# Notebook: mutations on a two-helix face against a C-type lectin domain

One leucine gives this site its character. It sits at the start of a target loop, just after a strand that ends in an aspartate, and just before an arginine. It is a greasy side chain with a charge on either side, and much of the binder's surface gathers around it. The target is a C-type lectin domain-containing protein from *Sander lucioperca*, the pikeperch. The binder is a minibinder of 63 residues.

Target: MLFTYTILSCFTSFCKLPLDSLFLSALLPLSLGFSRKYQYVNLLKTWKEAQSYCRENFADMATIETVEDGASVRKILLQSTYTWTWIGLYLDLRGWKWSDQSKASFRMWMSGEPNGGAGEPCAVGSVNGWNDVRCIDKRPFICSG

Starting binder: MKVTADMTKDDLRPVSLEVYDRLVAKGKKAEADALEDQVRFKAYDAEDLDALKQRLRKLIAAL

Predicted structure:
């Protein structure tokens, strides 16, 4: 998909020709950078219920490791009628952690966030960034495959 | 390590972490994880916060 339309504006068999032999090793790093898939779930659940749903039906709640991941999620959230949607970030006793245990340090907190301390140990996303909120409110959520 | 009546949820985090680590050290990871779930997913109103304080006092006394 990069550059993309000189290599990736193709949906023809011509673009597939070098794929199998040329890029077995190279595809892994490229796929990891662009392979996260997000699913918006328009069900109202607490953070813990959303986590269970995502783990049962997908891999886990959304983990956002890069600016590109953030952009992908933002495109989904632009279609939502809700301001706040659960993402997989939560505050454990040692700090903010991803539900899938990713070690990624990327953050898109809104200005002045997080500000709720231990009283707001779960994170929501919006088109304008992330906020910390109470985990027991019921909200739509994003899963990741 | 002491839990006082006027502690907020933020004040209780260092205490909860110390108790968590001690429970794990004694092989009681399931109890440690249950404490963390209580800290994270409960203790939003005064009744829940009091329950967390009492739970911590009991665990501290046993450790």
């Amino acid at each position: 998909m990069l550059f993309t339309y000189t290599i990736l504006s193709c949906f023809t068999s011509f673009c597939k020709l070098p794929l199998d032999s040329l890029f077995l090793s190279a595809l892994l790093p490229l796929s990891l950078g662009f392979s996260r898939k997000y699913q918006y779930v328009n069900l109202l659940k607490t953070w813990k219920e959303a986590q269970s749903y995502c783990r049962e039906n997908f891999a886990d709640m959304a983990t956002i490791e890069t600016v590109e991941d953030g952009a992908s999620v933002r495109k989904i959230l632009l279609q939502s009628t809700y301001t706040w949607t659960w993402i997989g970030l939560y505050l454990d006793l040692r700090g903010w952690k991803w539900s899938d245990q990713s070690k990624a340090s990327f953050r898109m907190w809104m200005s002045g966030e997080p500000n709720g301390g231990a009283g707001e140990p779960c994170a929501v996303g919006s088109v304008n960034g992330w906020n910390d909120v109470r985990c027991i409110d019921k909200r739509p959520f994003i899963c990741s495959g | 390590m002491k839990v006082t009546a006027d502690m907020t949820k933020d004040d209780l985090r260092p205490v909860s972490l110390e108790v968590y680590d001690r429970l794990v050290a004694k092989g009681k990871k399931a109890e440690a994880d249950a404490l963390e779930d209580q800290v994270r997913f409960k203790a939003y109103d005064a009744e829940d916060l009091d329950a967390l304080k009492q739970r911590l006092r009991k665990l501290i006394a046993a450790l």

That leucine is L93, between D92 and R94. On one side of it lies the loop G117 to P121; on the other, strand residue Y90 leads towards W47 and K48 on a helix. R134, C135 and I136 line the far edge.

The binder met this surface with two helices. From helix 1, K9 and D10 hydrogen-bonded to the backbone of target A118, R13 reached the backbone of D92 and L93, L17 and Y20 covered L93, and D21 paired with R94. From helix 2, E36 lay over L93, D37 paired with K48, R40 touched Y90 and P121, and F41 sat against W47, K48 and C135. Y44, in the loop after helix 2, closed the edge.

The structures and every effect on binding described here were computed by a prediction model; none was measured in a laboratory.

## Step 1: R13L

R13L, in the middle of helix 1, brought a predicted loss, and the working design stayed as it was. R13 had rested on target L91, L93 and A118 while its side chain hydrogen-bonded to the backbone of D92 and L93. The model could not place L13 reliably. Leucine cannot form those hydrogen bonds, which probably accounts for part of the loss.

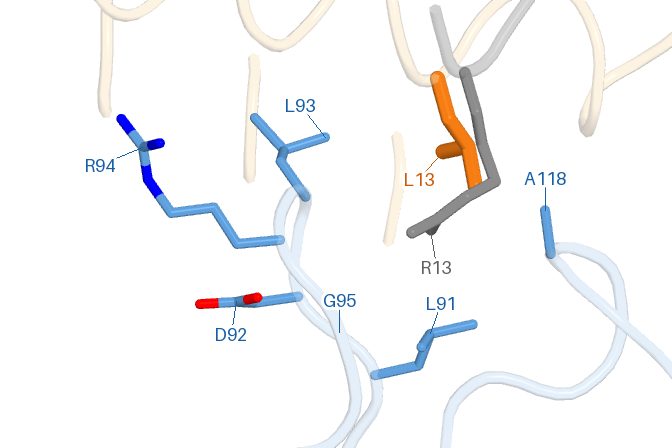
R13L on the binder, old side chain gray and new one orange, with target L91, D92, L93, R94 and A118 among the residues in blue. Here and below, any dashes link polar atoms that lie close in one sampled model; only those that persist from model to model count as bonds in the text.

## Step 2: K9Y

With K9Y, near the start of helix 1, computed binding went down, so the mutation was not kept. K9 had lain against target A118 and hydrogen-bonded to its backbone. No dependable position emerged for the tyrosine. A bulky aromatic ring may be hard to fit where a flexible lysine had reached A118.

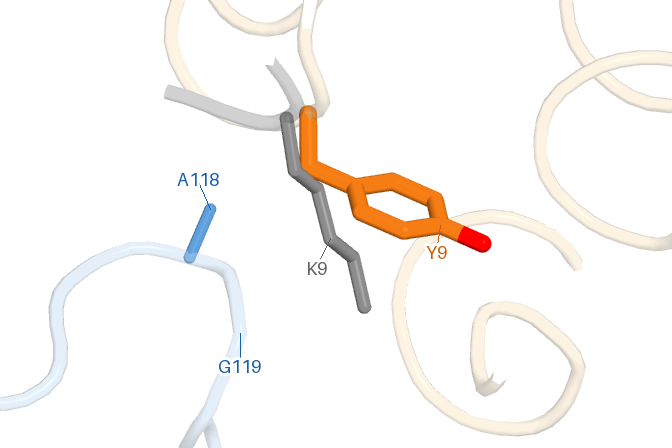
K9Y on the binder, shown beside target A118 and G119.

## Step 3: R40Y

R40Y, on helix 2, was predicted to be deleterious, and R40 remained in the working design. The arginine had touched target Y90 and P121. Its replacement had no well-defined placement, so the contacts say little about the cause. Tyrosine's rigid bulk may suit this spot poorly.

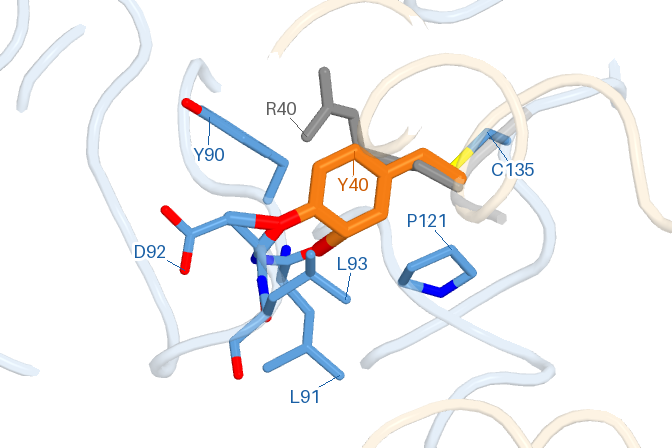
R40Y on the binder, with target Y90, L91, D92, L93, P121 and C135.

## Step 4: K9M and L17Y

K9M and L17Y, both on helix 1, were made together and were expected to hurt binding badly. Neither was carried forward. K9 had held the backbone of target A118, and L17 had covered L93 and R94. Both new side chains were left without a trustworthy position. Methionine cannot replace lysine's hydrogen bond, and tyrosine is larger than leucine, but the pair cannot show which change did more harm.

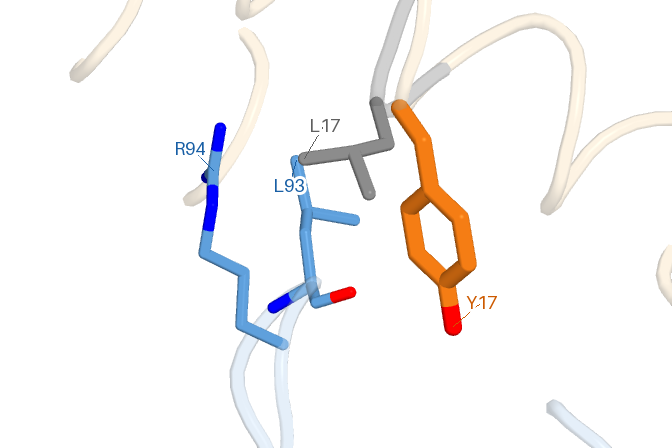
L17Y on the binder, with target L93 and R94.

## Step 5: R40I

R40I returned to the helix 2 position tried in step 3, and it was expected to enhance affinity by a large margin. It was carried forward. R40 had touched target Y90 and P121; I40 kept both and added D92. Nearby, F41 gained contacts with Y90 and C122. A compact, greasy side chain probably suits the apolar surfaces of Y90 and P121 better than a charged one.

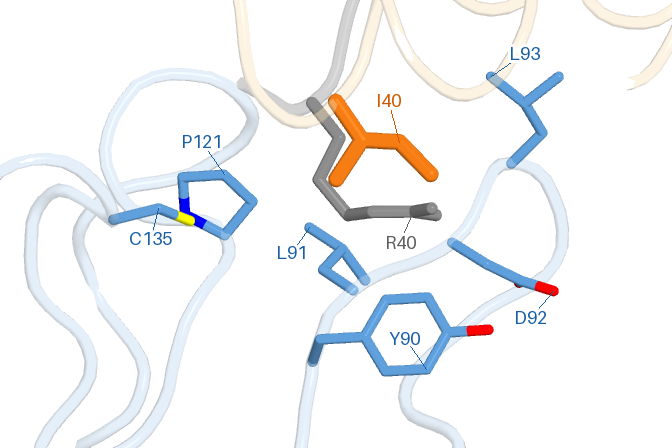
R40I on the binder, with target Y90, L91, D92, L93, P121 and C135.

## Step 6: K9Y and I40Y

K9Y and I40Y, one on each helix, were tested together on the new working design. The model predicted a large loss, and both were dropped. K9 had been bonded to the backbone of target A118, while I40 had lain against Y90, D92 and P121. Neither tyrosine could be positioned with confidence. Each position had already done worse with tyrosine on the earlier background, which fits poor tolerance of that bulk, though this step cannot divide the damage.

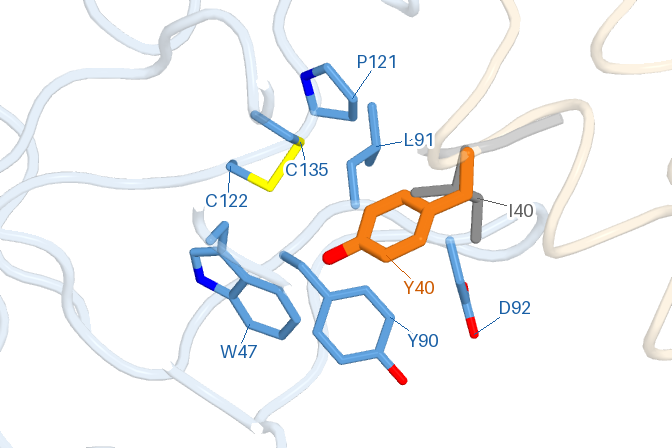
I40Y on the binder, with target W47, Y90, L91, D92, P121, C122 and C135.

## Step 7: D21N

D21N, on helix 1, was predicted to be neutral, and D21 was retained. The aspartate had formed a salt bridge with target R94. The asparagine, similar in size but uncharged, made a hydrogen bond to the same arginine. That remaining polar link may be enough to offset the lost charge pairing.

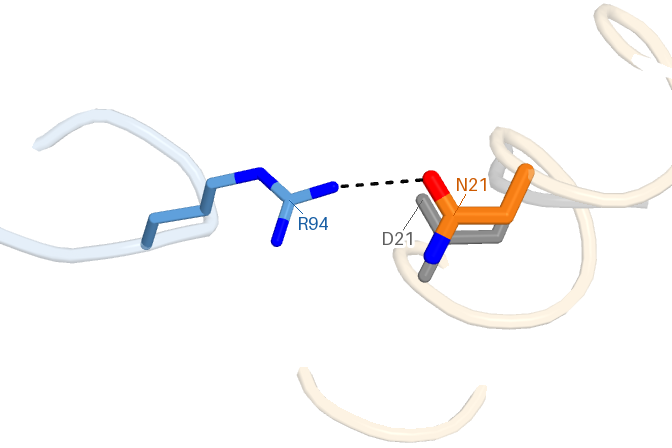
D21N on the binder, with target R94.

## Step 8: S16T and E36I

S16T on helix 1 and E36I on helix 2, made together, were expected to reduce affinity. The working design kept S16 and E36. T16 made firmer contact with target L93 than S16 had, and I36 still covered L93, but V39 lost its touch there. E36 had sat close to D92, a like charge, so removing it might have looked helpful. The contacts do not clearly explain the loss, nor which mutation caused it.

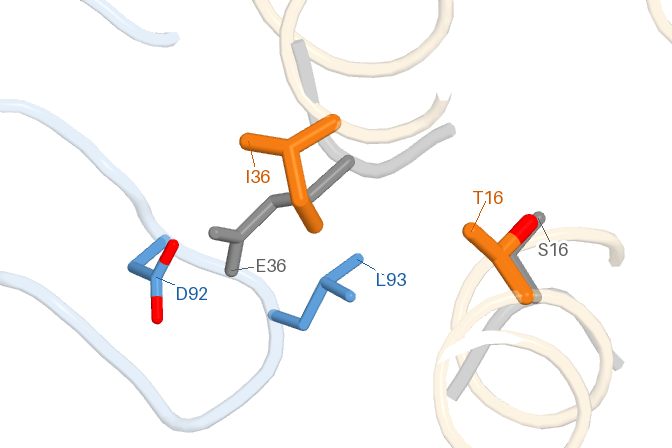
S16T and E36I on the binder, with target D92 and L93.

## Step 9: R13Q and Y44F

R13Q on helix 1 and Y44F in the loop after helix 2 were introduced as a pair, and computed binding went up. Both entered the working design. Q13 gave up the arginine's broad contact with target L91, L93 and A118, keeping only a hydrogen bond to the backbone of L93. Y44 had bonded to the backbone of C135 and touched R134 and I136; F44 lost that bond but lay against P121, R134, C135 and I136. The phenylalanine traded polarity for wider apolar contact, but the share owed to each mutation remained open.

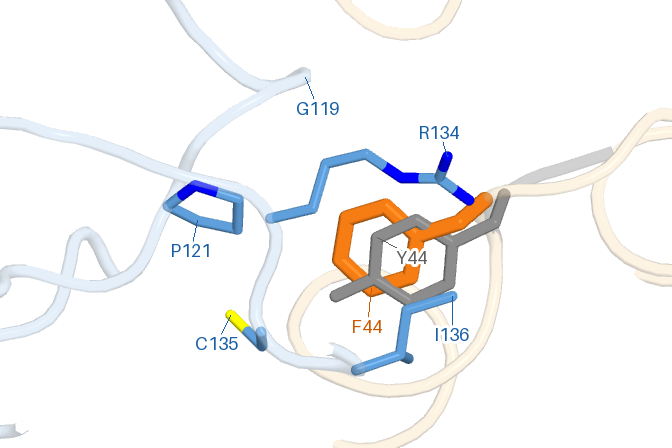
Y44F on the binder, with target G119, P121, R134, C135 and I136.

## Step 10: Q13R

Q13R restored the original arginine while F44 stayed in place. It was predicted to be deleterious, so Q13 was kept. R13 recovered its contacts with target L91, L93 and A118 and its hydrogen bonds to the backbone of D92 and L93, and S16 touched L93 again. Meanwhile I40 lost Y90 and F44 lost P121.

So the side chain with more contacts of its own scored lower. Glutamine can hydrogen-bond without carrying a charge, which may suit this position better than either arginine or leucine. The result supports R13Q as a contributor to step 9, but leaves Y44F untested alone.

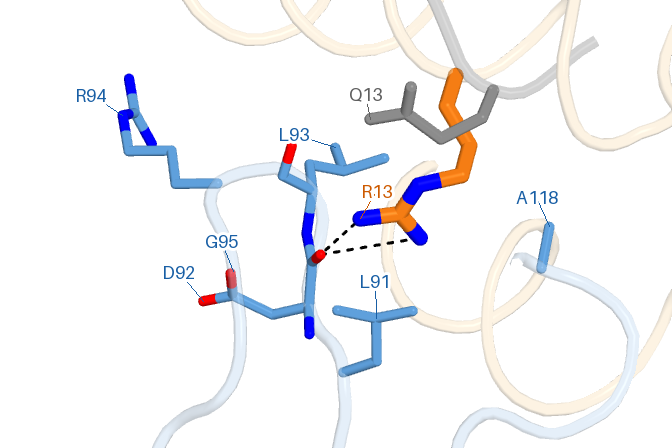
Q13R on the binder, with target L91, D92, L93, R94, G95 and A118.

## Step 11: D10L

For D10L, near the start of helix 1, the model predicted a large loss, and D10 stayed. The aspartate had hydrogen-bonded to the backbone of target A118; the leucine held no lasting contact with the target. Q13 shifted as well, touching A118 but losing its bond to the backbone of L93, and F44 lost R134. Leucine cannot make the hydrogen bond that D10 supplied, a likely part of the cost.

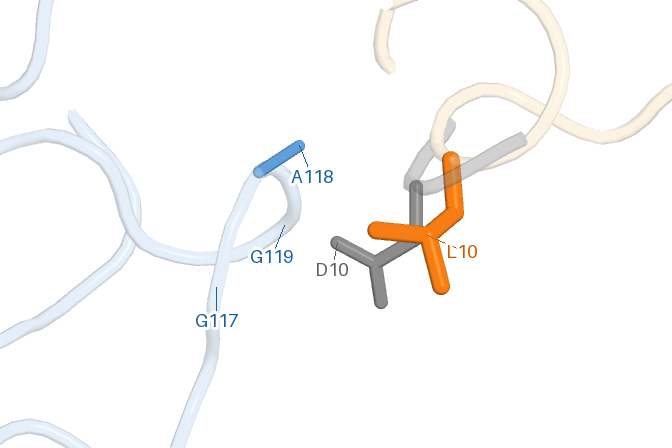
D10L on the binder, with target G117, A118 and G119.

## Step 12: V39F

V39F, on helix 2, was expected to help, and it joined the working design. V39 had touched only target L93. F39 covered L93 and reached A118 too, linking the central leucine to the neighboring loop. The larger aromatic side chain probably buries more apolar surface here than valine could.

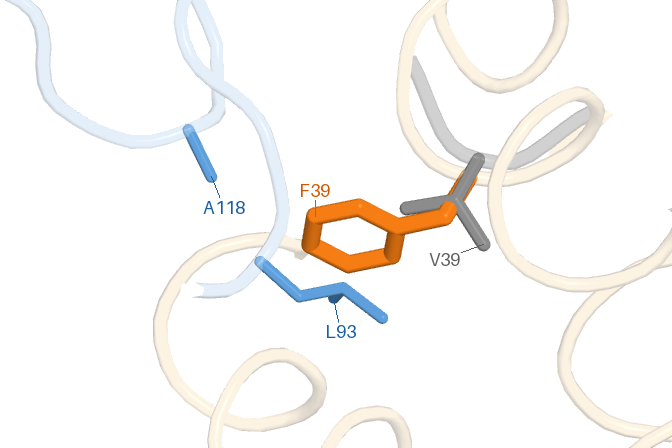
V39F on the binder, with target L93 and A118.

## Step 13: E36Y

E36Y, on helix 2, sent computed binding down sharply, and E36 was kept. The glutamate had covered target L93 and hydrogen-bonded to its backbone, despite lying close to the like-charged D92. Y36 hydrogen-bonded to Y90 and D92 and touched D92 and L93, but the bond to the L93 backbone was gone. Losing that bond may matter more than easing the charge clash, although the new contacts alone would not have foretold so large a drop.

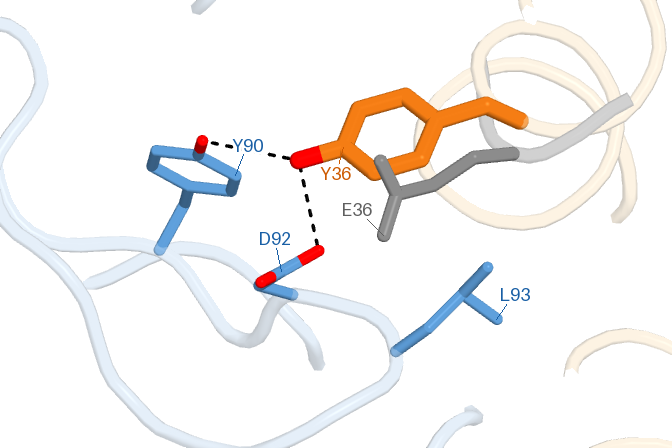
E36Y on the binder, with target Y90, D92 and L93.

## Step 14: D37E

D37E, on helix 2, made no meaningful difference to predicted binding, and the working design kept D37. Both the aspartate and the longer glutamate formed a salt bridge with target K48. Keeping the negative charge appears to matter more here than the exact length of the side chain.

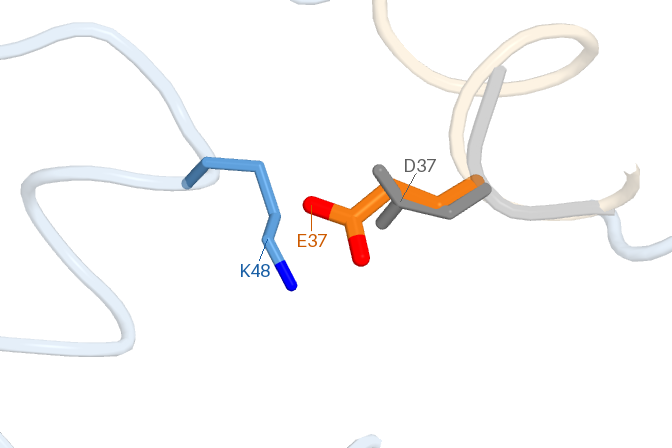
D37E on the binder, with target K48.

## Step 15: K9R and E36I

K9R on helix 1 and E36I on helix 2 were combined, and together they were expected to reduce affinity greatly. Neither was retained. R9 still hydrogen-bonded to the backbone of target A118 but no longer lay against that residue. I36 covered L93 without E36's bond to its backbone. Elsewhere, D10 lost the A118 backbone, Q13 lost the L93 backbone and L17 lost R94. Fewer polar links to the target backbone plausibly explain the fall, but the pair leaves the blame undivided.

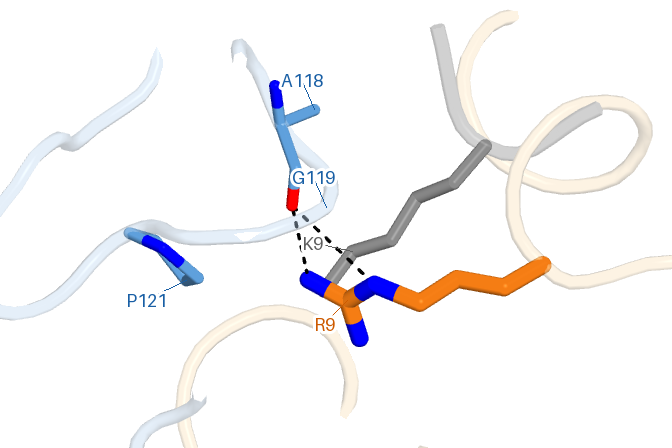
K9R on the binder, with target A118, G119 and P121.

## Step 16: F41Q

F41Q, on helix 2, was predicted to be strongly deleterious, and F41 remained. The phenylalanine had touched target W47, K48, Y90, C122 and C135. Q41 kept only K48 and C135, while S16 gained a contact with L93. A polar side chain is probably a poor substitute for an aromatic one beside W47 and Y90.

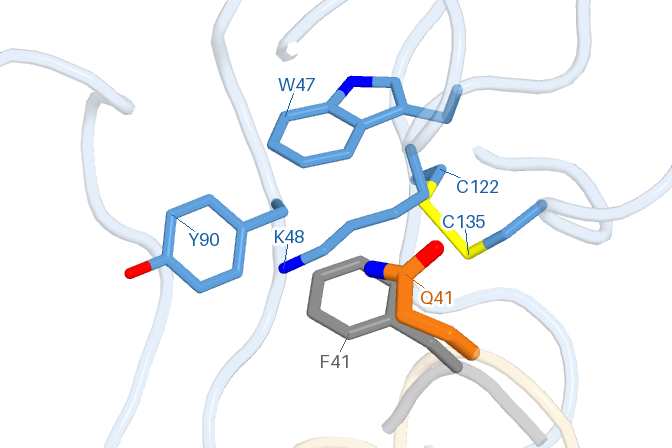
F41Q on the binder, with target W47, K48, Y90, C122 and C135.

## Step 17: F44I

F44I, in the loop after helix 2, was predicted to be neutral and was not carried forward. F44 had spread over target P121, R134, C135 and I136; I44 touched I136 alone. With so much contact lost and so little change, those extra touches seem to add little to the prediction.

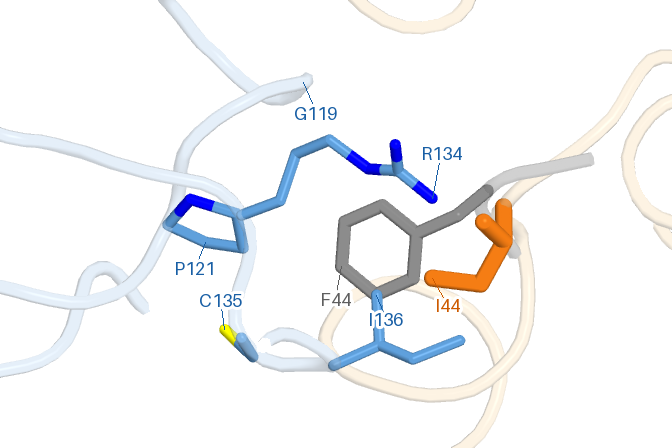
F44I on the binder, with target G119, P121, R134, C135 and I136.

## Step 18: F44S

F44S put a small polar side chain at the same loop position, and predicted binding again held level. F44 stayed. Like the isoleucine, S44 kept only target I136 of the four residues that F44 had touched. This position seems tolerant of size and polarity alike.

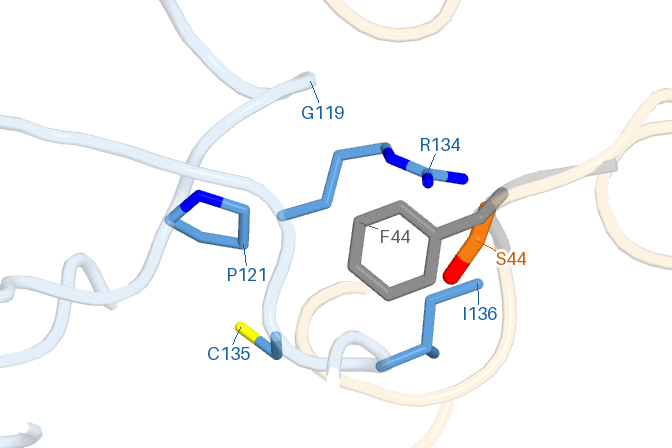
F44S on the binder, with target G119, P121, R134, C135 and I136.

## The resulting design

The best design overall was the one reached at step 12. It carries R13Q, V39F, R40I and Y44F, and its predicted binding is far better than the starting design's.

Final binder: MKVTADMTKDDLQPVSLEVYDRLVAKGKKAEADALEDQFIFKAFDAEDLDALKQRLRKLIAAL

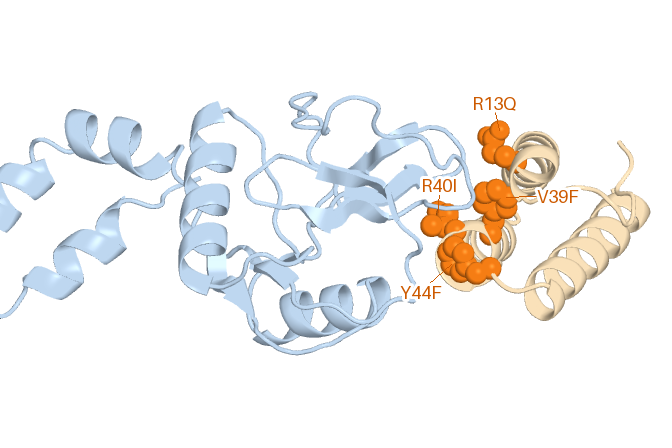
The whole final complex, target pale blue and binder pale orange, with the side chains that differ from the start as orange spheres.

## What this target wants from a binder

The predictions favor a greasy strip on helix 2. At position 41, they favor phenylalanine against target W47, Y90 and C122, and glutamine was a costly replacement. At position 40, isoleucine suits Y90 and P121; arginine was weaker, and tyrosine did poorly both alone and in a pair. At position 39, phenylalanine over L93 and A118 is favored above valine.

Around that strip, they favor polar side chains that hold the target's backbone. D10 should keep its bond to A118. K9 is best left alone: tyrosine was predicted to hurt there, while methionine and arginine were tried only in losing pairs. At position 13, glutamine is favored over arginine, and leucine fell below arginine on the starting background. E36 is worth keeping despite its closeness to D92: tyrosine was clearly unfavorable, and isoleucine appeared only in pairs that lost.

At the rim, the charges of R94 and K48 call for polar or acidic partners. Aspartate or asparagine serves at position 21, and aspartate or glutamate at position 37. Position 44 is permissive: phenylalanine, isoleucine and serine came out alike, and any benefit over the original tyrosine was never isolated. L17 covers L93 and R94, but its only replacement, tyrosine, came paired with K9M, so its own importance is unsettled.

The patterns to avoid are polar side chains in place of F41, tyrosine at positions 9, 36 or 40, and greasy replacements for D10 or Q13. Contact count alone is a poor guide: arginine at position 13 touched more of the target than glutamine, yet was predicted to bind less well.